The target was a bacterial DUF1330 domain-containing protein, with this sequence: MINIISDRNPISSLEADMAAYVIGAIQSVNDPTAFSEYQNLALPTLAKYCGTVVIGSTKIEVADGNWSPTGMVVVEFETMAKAKEWYNSPDYNPLVLRRTASADSGVIFVDGD

The starting design was a 79-residue minibinder: SKHLEELLKLVKEILDAPFKDYKKAKEKLAKYVEENGIKAELLKELIKEVIKRYPMDFDGGYPYAVNFVYQLIYKLENQ

The two are predicted to dock like this:
């Protein structure tokens, strides 16, 4: 949908749902077994908050910049509030240490609105 | 059970699918669950079997499939 006719900001007139994204960037995995355990513990925590895995890949080519991720996961949520609710939940938040102990990694929130 | 084996085949289809086909493969699983009255308890059994049979594969359909099965479980338990 590209033809927006009203005198308004075209982005704000879209019928598309507002979306938020949690992006996990993995620099390196130092304990692959523990990281796999983390992943299997983390996956069940998403559904309650309507989190959907939309990308997961290690097929990454850095075009520029001073960074070198070896893996990326993107999870979509309805809103920034839901994404943060998930991250800070008693379901997921205790797992942060499992992730950071097993992999040099970071998580950011991206507001798609 | 016969349903469990069919569900495993449908999950395997997601695991093996190229990225562009994940949506269609997930829809086949959801349709089977709906049409056959599959209960959350069987989907929980399915998850245990998937974890047992298949290693976590970051580059494949594993996170997509497992996330989706948990979404179905949550939906069935919160109807």

The site combined a helical stretch of the target, from Q39 to A47, with a strand running from T52 to S57. On the binder's fourth helix, Y62, V66, Y70 and Y74 faced the target's helical stretch, while Y64, N67 and Q71 hydrogen-bonded to backbone in and beside the strand. In the preceding binder loop, M56 and F58 lay against target Q39, and F58 and D59 met target T58.

All structures and outcomes described here were computed, and none was measured in a laboratory. Each candidate was made from, and compared with, the best design so far, called the template.

The first candidate swapped D to Y at position 59 and N to F at position 67. Under these swaps, the predicted interface became far weaker. Binder D59 had hydrogen-bonded to target T58, and N67 to the backbone of target G51 and V53. Both rings found surfaces to rest on, but those bonds disappeared and the binder shifted. The new packing apparently did not compensate, and the starting design remained the template.

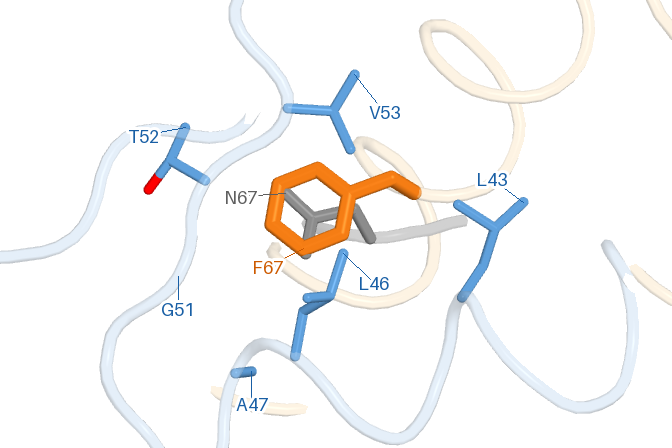
N to F at position 67, with the old side chain in gray, the new one in orange, and target residues including L46, G51, T52 and V53 in blue. Each close-up shows one of several predicted models, with close polar atoms joined by dashes; the discussion ignores those that don't recur across predictions.

A swap of P to L at position 63 was classed as enhancing the predicted affinity. The proline, early in the fourth helix, had only grazed target L43 and V53. Leucine settled against target L43, as binder Y70 now did too. A longer hydrophobic side chain probably covered this patch better, and leucine also suits a helix. This candidate became the template.

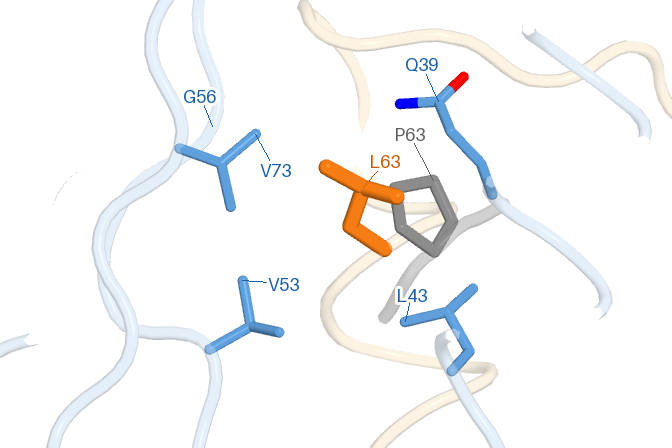
P to L at position 63, with target Q39, L43, V53 and V73.

Once L to I at position 63 and V to T at position 66 were introduced, the design became a weaker predicted binder. Isoleucine still reached target L43 and added V53, but threonine nearly lost the contact that valine had made with L43. A hydroxyl may have suited this hydrophobic spot poorly, and isoleucine favors a helix less than leucine does. Neither swap was kept.

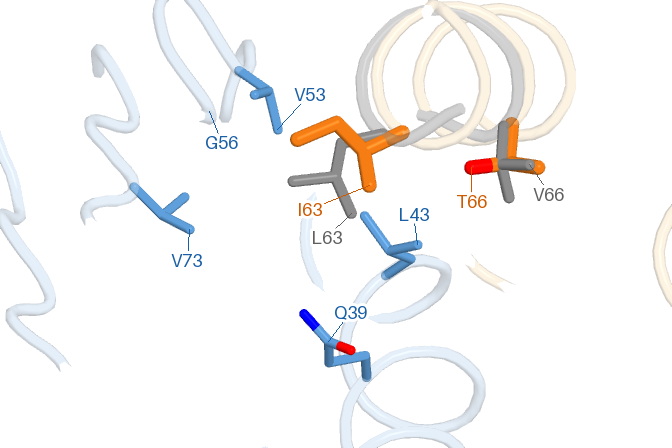
L to I at position 63 and V to T at position 66, with target L43 and V53.

Under E to Y at position 27 and Y to M at position 62, the modelled interface was neither clearly stronger nor weaker. Position 27, in the binder's second helix, touched target I5 with either side chain. Methionine gave up the hydrogen bond from binder Y62 to target N40, which suggested that this bond was dispensable. The template was unchanged.

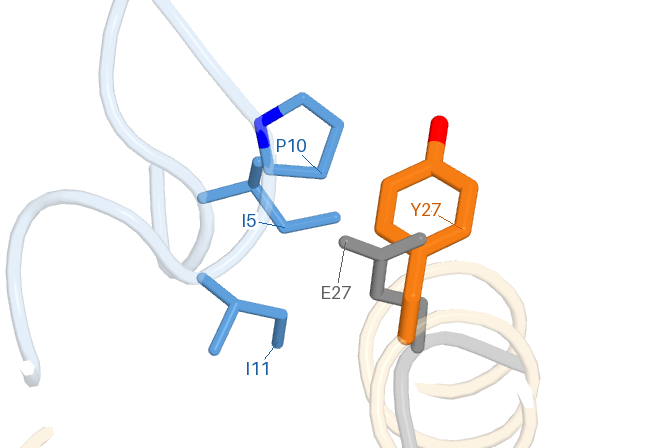
E to Y at position 27, with target I5, P10 and I11.

The candidate with A to M at position 30 and M to Q at position 56 was predicted to be affinity-neutral. Position 30 lost its contact with target I4 and I5, while position 56 exchanged packing against target Q39 for a hydrogen bond to S36. These effects either were small or cancelled, and the swaps were not retained.

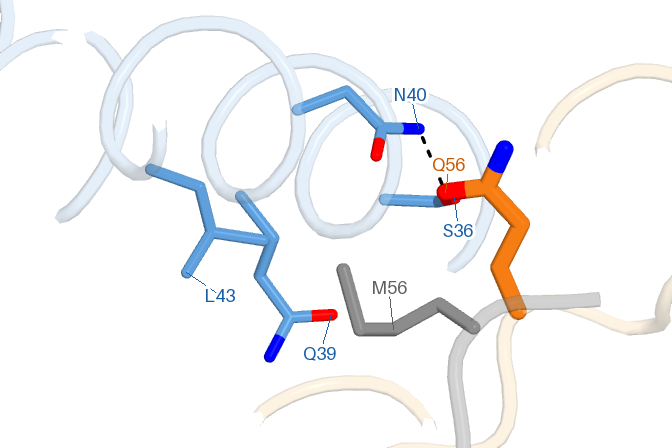
M to Q at position 56, with target S36, Q39 and N40.

With F to H at position 58 and V to W at position 66 in place, the binder was expected to bind far more weakly. Binder F58 had nestled among target F35, G56, S57, T58 and V73, whereas the smaller, more polar histidine only brushed T58. Neighboring binder D59 also lost its hydrogen bonds. Tryptophan still met target L43, so the loop seemed the likelier source of the loss, though added bulk at position 66 could have contributed. The pair was discarded.

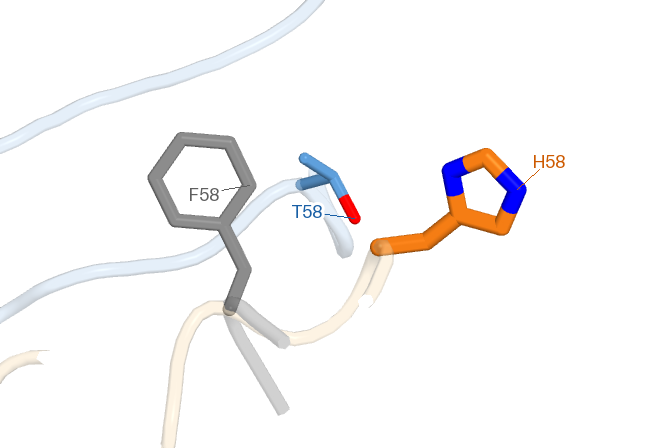
F to H at position 58 near target T58, with the old binder laid onto the new pose.

Under F to Y at position 58 and Y to F at position 74, the computed interface strength stayed about the same. Tyrosine kept a large ring against target F35 and T58, although binder Y64 lost part of its hold on the strand. Phenylalanine lay against target A47 and K48 just as Y74 had, suggesting that the ring mattered more there than the hydroxyl. The template stood.

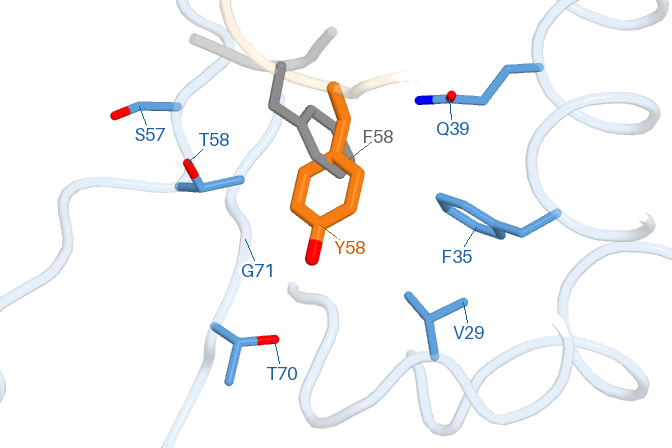
F to Y at position 58, with target F35, Q39 and T58.

Swapping D to T at position 59 and Y to M at position 70 was predicted to be strongly affinity-reducing. Threonine made neither of the aspartate's hydrogen bonds to target T58. Methionine kept the contact with target P44 but not L43, which the broad tyrosine ring had also covered. Binder Y64 lost its bond to target G56 as well. With both loop and helix disturbed, neither swap could be blamed alone, and both were dropped.

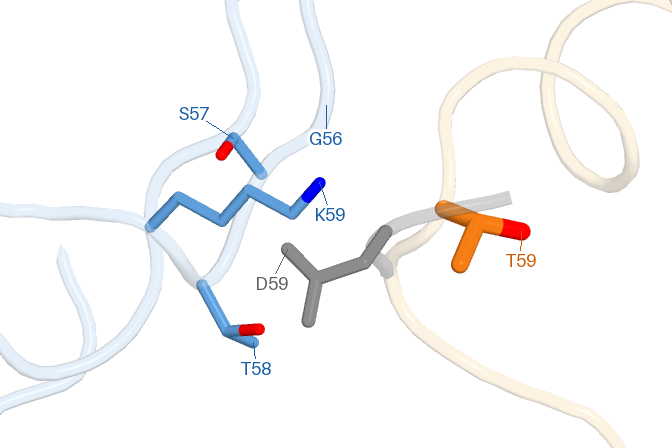
D to T at position 59, with target G56, S57, T58 and K59.

Once V to Y at position 66 and Y to L at position 70 were introduced, the design became a far weaker predicted binder. In the template, both residues rested on target L43, and Y70 also on target P44. The candidate could not be placed reliably on the target, so no new contacts were available to explain the result. It was set aside.

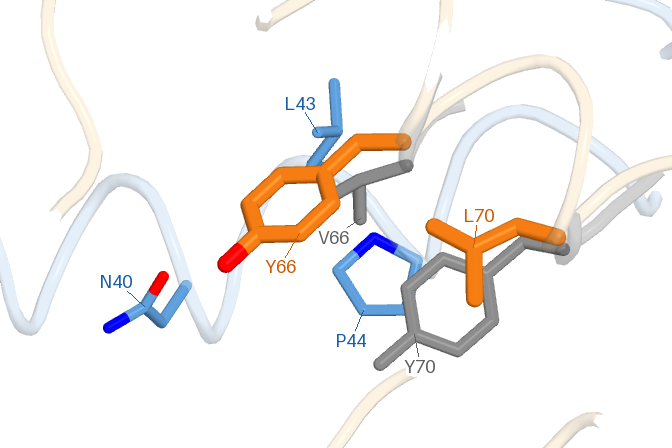
V to Y at position 66 and Y to L at position 70, with target N40, L43 and P44.

Under F to Y at position 58 and D to P at position 59, the predicted interface was about as strong as before. Tyrosine sat among target V29, F35, T58 and G71. Proline forfeited the hydrogen bonds to target T58, but the backbones of binder G60 and target G56 formed a new one, which may have offset the loss. The template was retained.

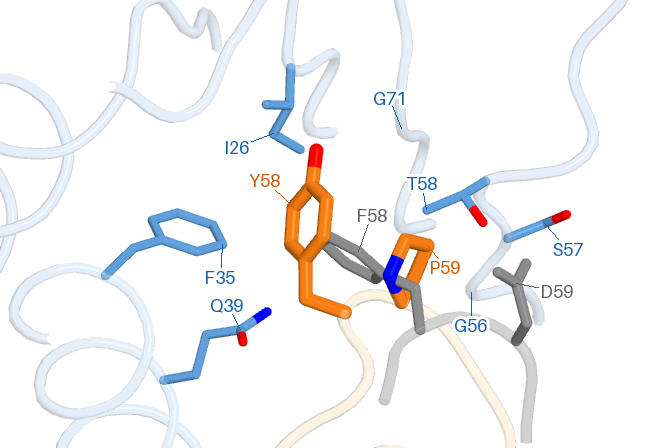
F to Y at position 58 and D to P at position 59, with target F35, G56, T58 and G71.

The single swap of N to K at position 67 was classed as greatly reducing the predicted affinity. Asparagine's short amide, able both to donate and to accept hydrogen bonds, had engaged the backbone of target G51 and V53. Lysine is longer, charged and only a donor, so it probably could not do the same. No dependable bound arrangement emerged to confirm this, and N67 stayed.

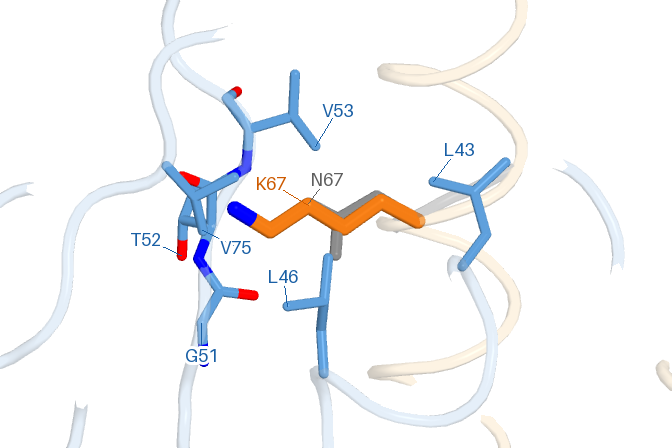
N to K at position 67 near target G51, T52 and V53, with the candidate laid onto the template's pose.

With E to Y at position 34, the binder was expected to be neither tighter nor weaker. The glutamate, in the second helix, had only skimmed target I2, and tyrosine found no lasting contact. The position appeared peripheral, and the swap was not carried forward.

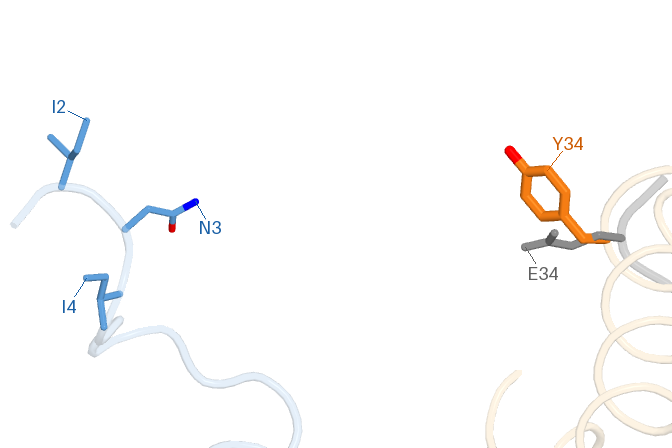
E to Y at position 34, with target I2, N3 and I4.

Under N to F at position 67 and Q to T at position 71, the modelled interface became far weaker. Phenylalanine pressed against target L46, G51, T52 and V53, but its ring could not replace the amide's hydrogen bonds. Threonine, shorter than glutamine, lost the bonds to target T52 and the G51 backbone. This part of the target seemed to need polar partners of the proper reach, and the template kept both amides.

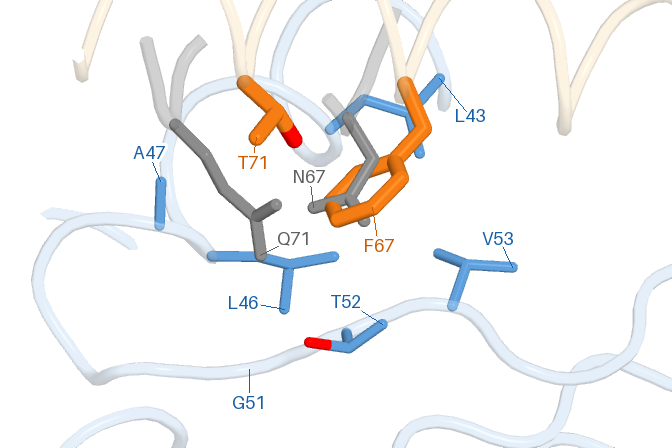
N to F at position 67 and Q to T at position 71, with target L46, G51, T52 and V53.

The pairing of A to K at position 30 with D to N at position 59 was computed to be affinity-neutral. Lysine lost touch with target I4 and I5, and asparagine lost the hydrogen bonds to target T58. Meanwhile binder F19 gained contact with target I55, and binder M56 with target S36 and N40. The aspartate's bonds thus appeared replaceable, although the template did not change.

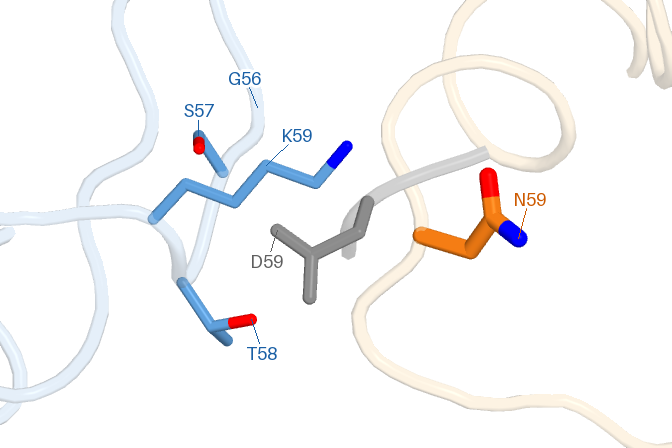
D to N at position 59, with target G56, S57, T58 and K59.

Once D to E at position 21 and D to M at position 57 were introduced, the design became a tighter predicted binder. Neither position touched the target consistently before or after, so their own contacts did not explain the gain. The loop did appear to adjust: binder G60 formed a backbone hydrogen bond with target G56, while binder F58 stopped leaning on target G56 and S57. Both swaps joined L63 in the template.

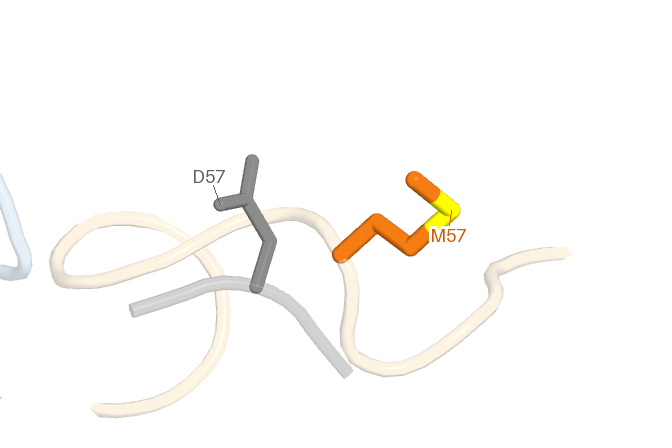
D to M at position 57, with no target residue near enough to be drawn.

Under P to S at position 55 and Y to I at position 64, the predicted interface became stronger. Serine added a hydrogen bond to target N40. Further along the loop, the backbone of binder M56 bonded to target Q39, and binder M57 now lay against target P32 and F35. Isoleucine kept only target V53 among the tyrosine's strand contacts. Removing the proline may have freed the loop to fit the target, but the swaps were not tested separately. Both entered the template.

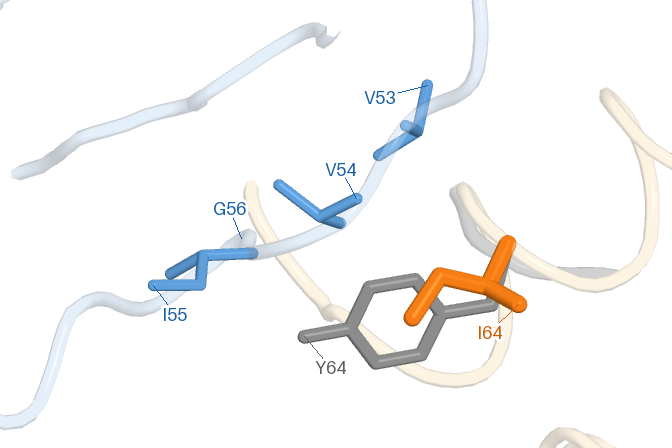
Y to I at position 64, with target V53, V54, I55 and G56.

A swap of N to S at position 67 was predicted to be affinity-reducing. Serine made only glancing contact with target L43 and V53, and the bonds to the backbone of target G51 and V53 were gone. Polarity alone seemed insufficient when the side chain was too short, and N67 was kept.

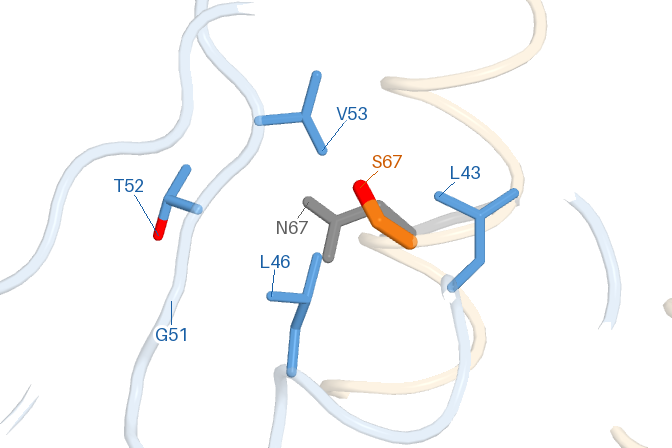
N to S at position 67, with target L43, G51, T52 and V53.

With M to H at position 57 and Y to S at position 70 in place, the binder was expected to bind more weakly. Histidine left the patch of target P32, F35 and S36 that methionine had covered, and the loop's backbone bonds to target Q39 vanished. Serine touched target P44 but no longer L43. Either loss of hydrophobic cover could have accounted for the result, and neither swap was adopted.

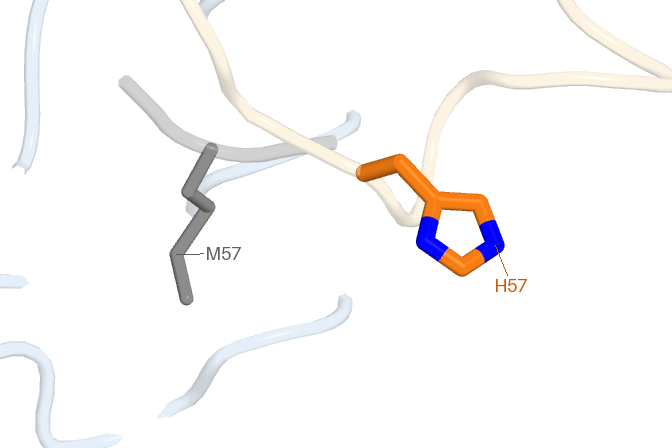
M to H at position 57, with the old binder laid onto the new pose and no target residue near enough to be drawn.

The best design overall carried D to E at position 21, P to S at position 55, D to M at position 57, P to L at position 63 and Y to I at position 64. Its interface was confidently modelled and predicted to be far stronger than that of the starting design.

Its sequence was: SKHLEELLKLVKEILDAPFKEYKKAKEKLAKYVEENGIKAELLKELIKEVIKRYSMMFDGGYLIAVNFVYQLIYKLENQ

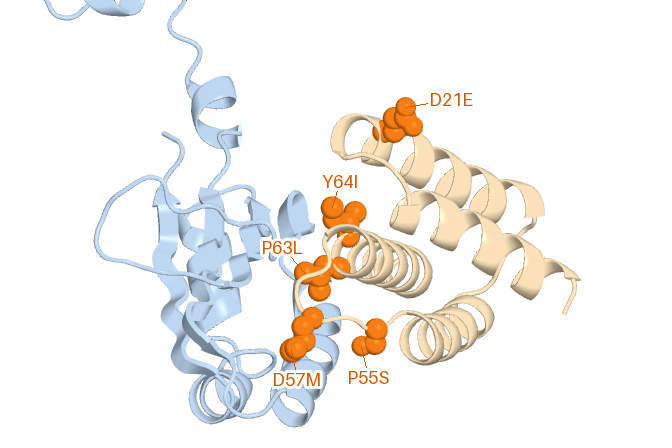
The whole final complex, with the target in pale blue, the binder in pale orange and the side chains that differ from the start as orange spheres.

Taken together, the predictions favored a helix that offered amides to the target's strand and hydrophobic side chains to its helical stretch. The clearest preference was for binder N67, bonded to the backbone of target G51 and V53, with binder Q71 bonding alongside. Leucine was favored over proline at position 63, where it joined V66 and Y70 around target L43. At position 74, either tyrosine or phenylalanine served against target A47 and K48.

In the loop, the predictions favored phenylalanine or tyrosine at position 58, against target F35. The best design also had a small polar residue at 55, a hydrophobic one at 57, and backbone hydrogen bonds to target Q39, G56 and S57. Position 59 accepted proline or asparagine in the pairs tried. The main thing to avoid was replacing N67, whether with a shorter, charged or aromatic side chain. On the less direct evidence of paired swaps, the predictions also disfavored histidine at 57 or 58, polar or bulky residues at 66, loss of the ring at 70 and a shortened side chain at 71.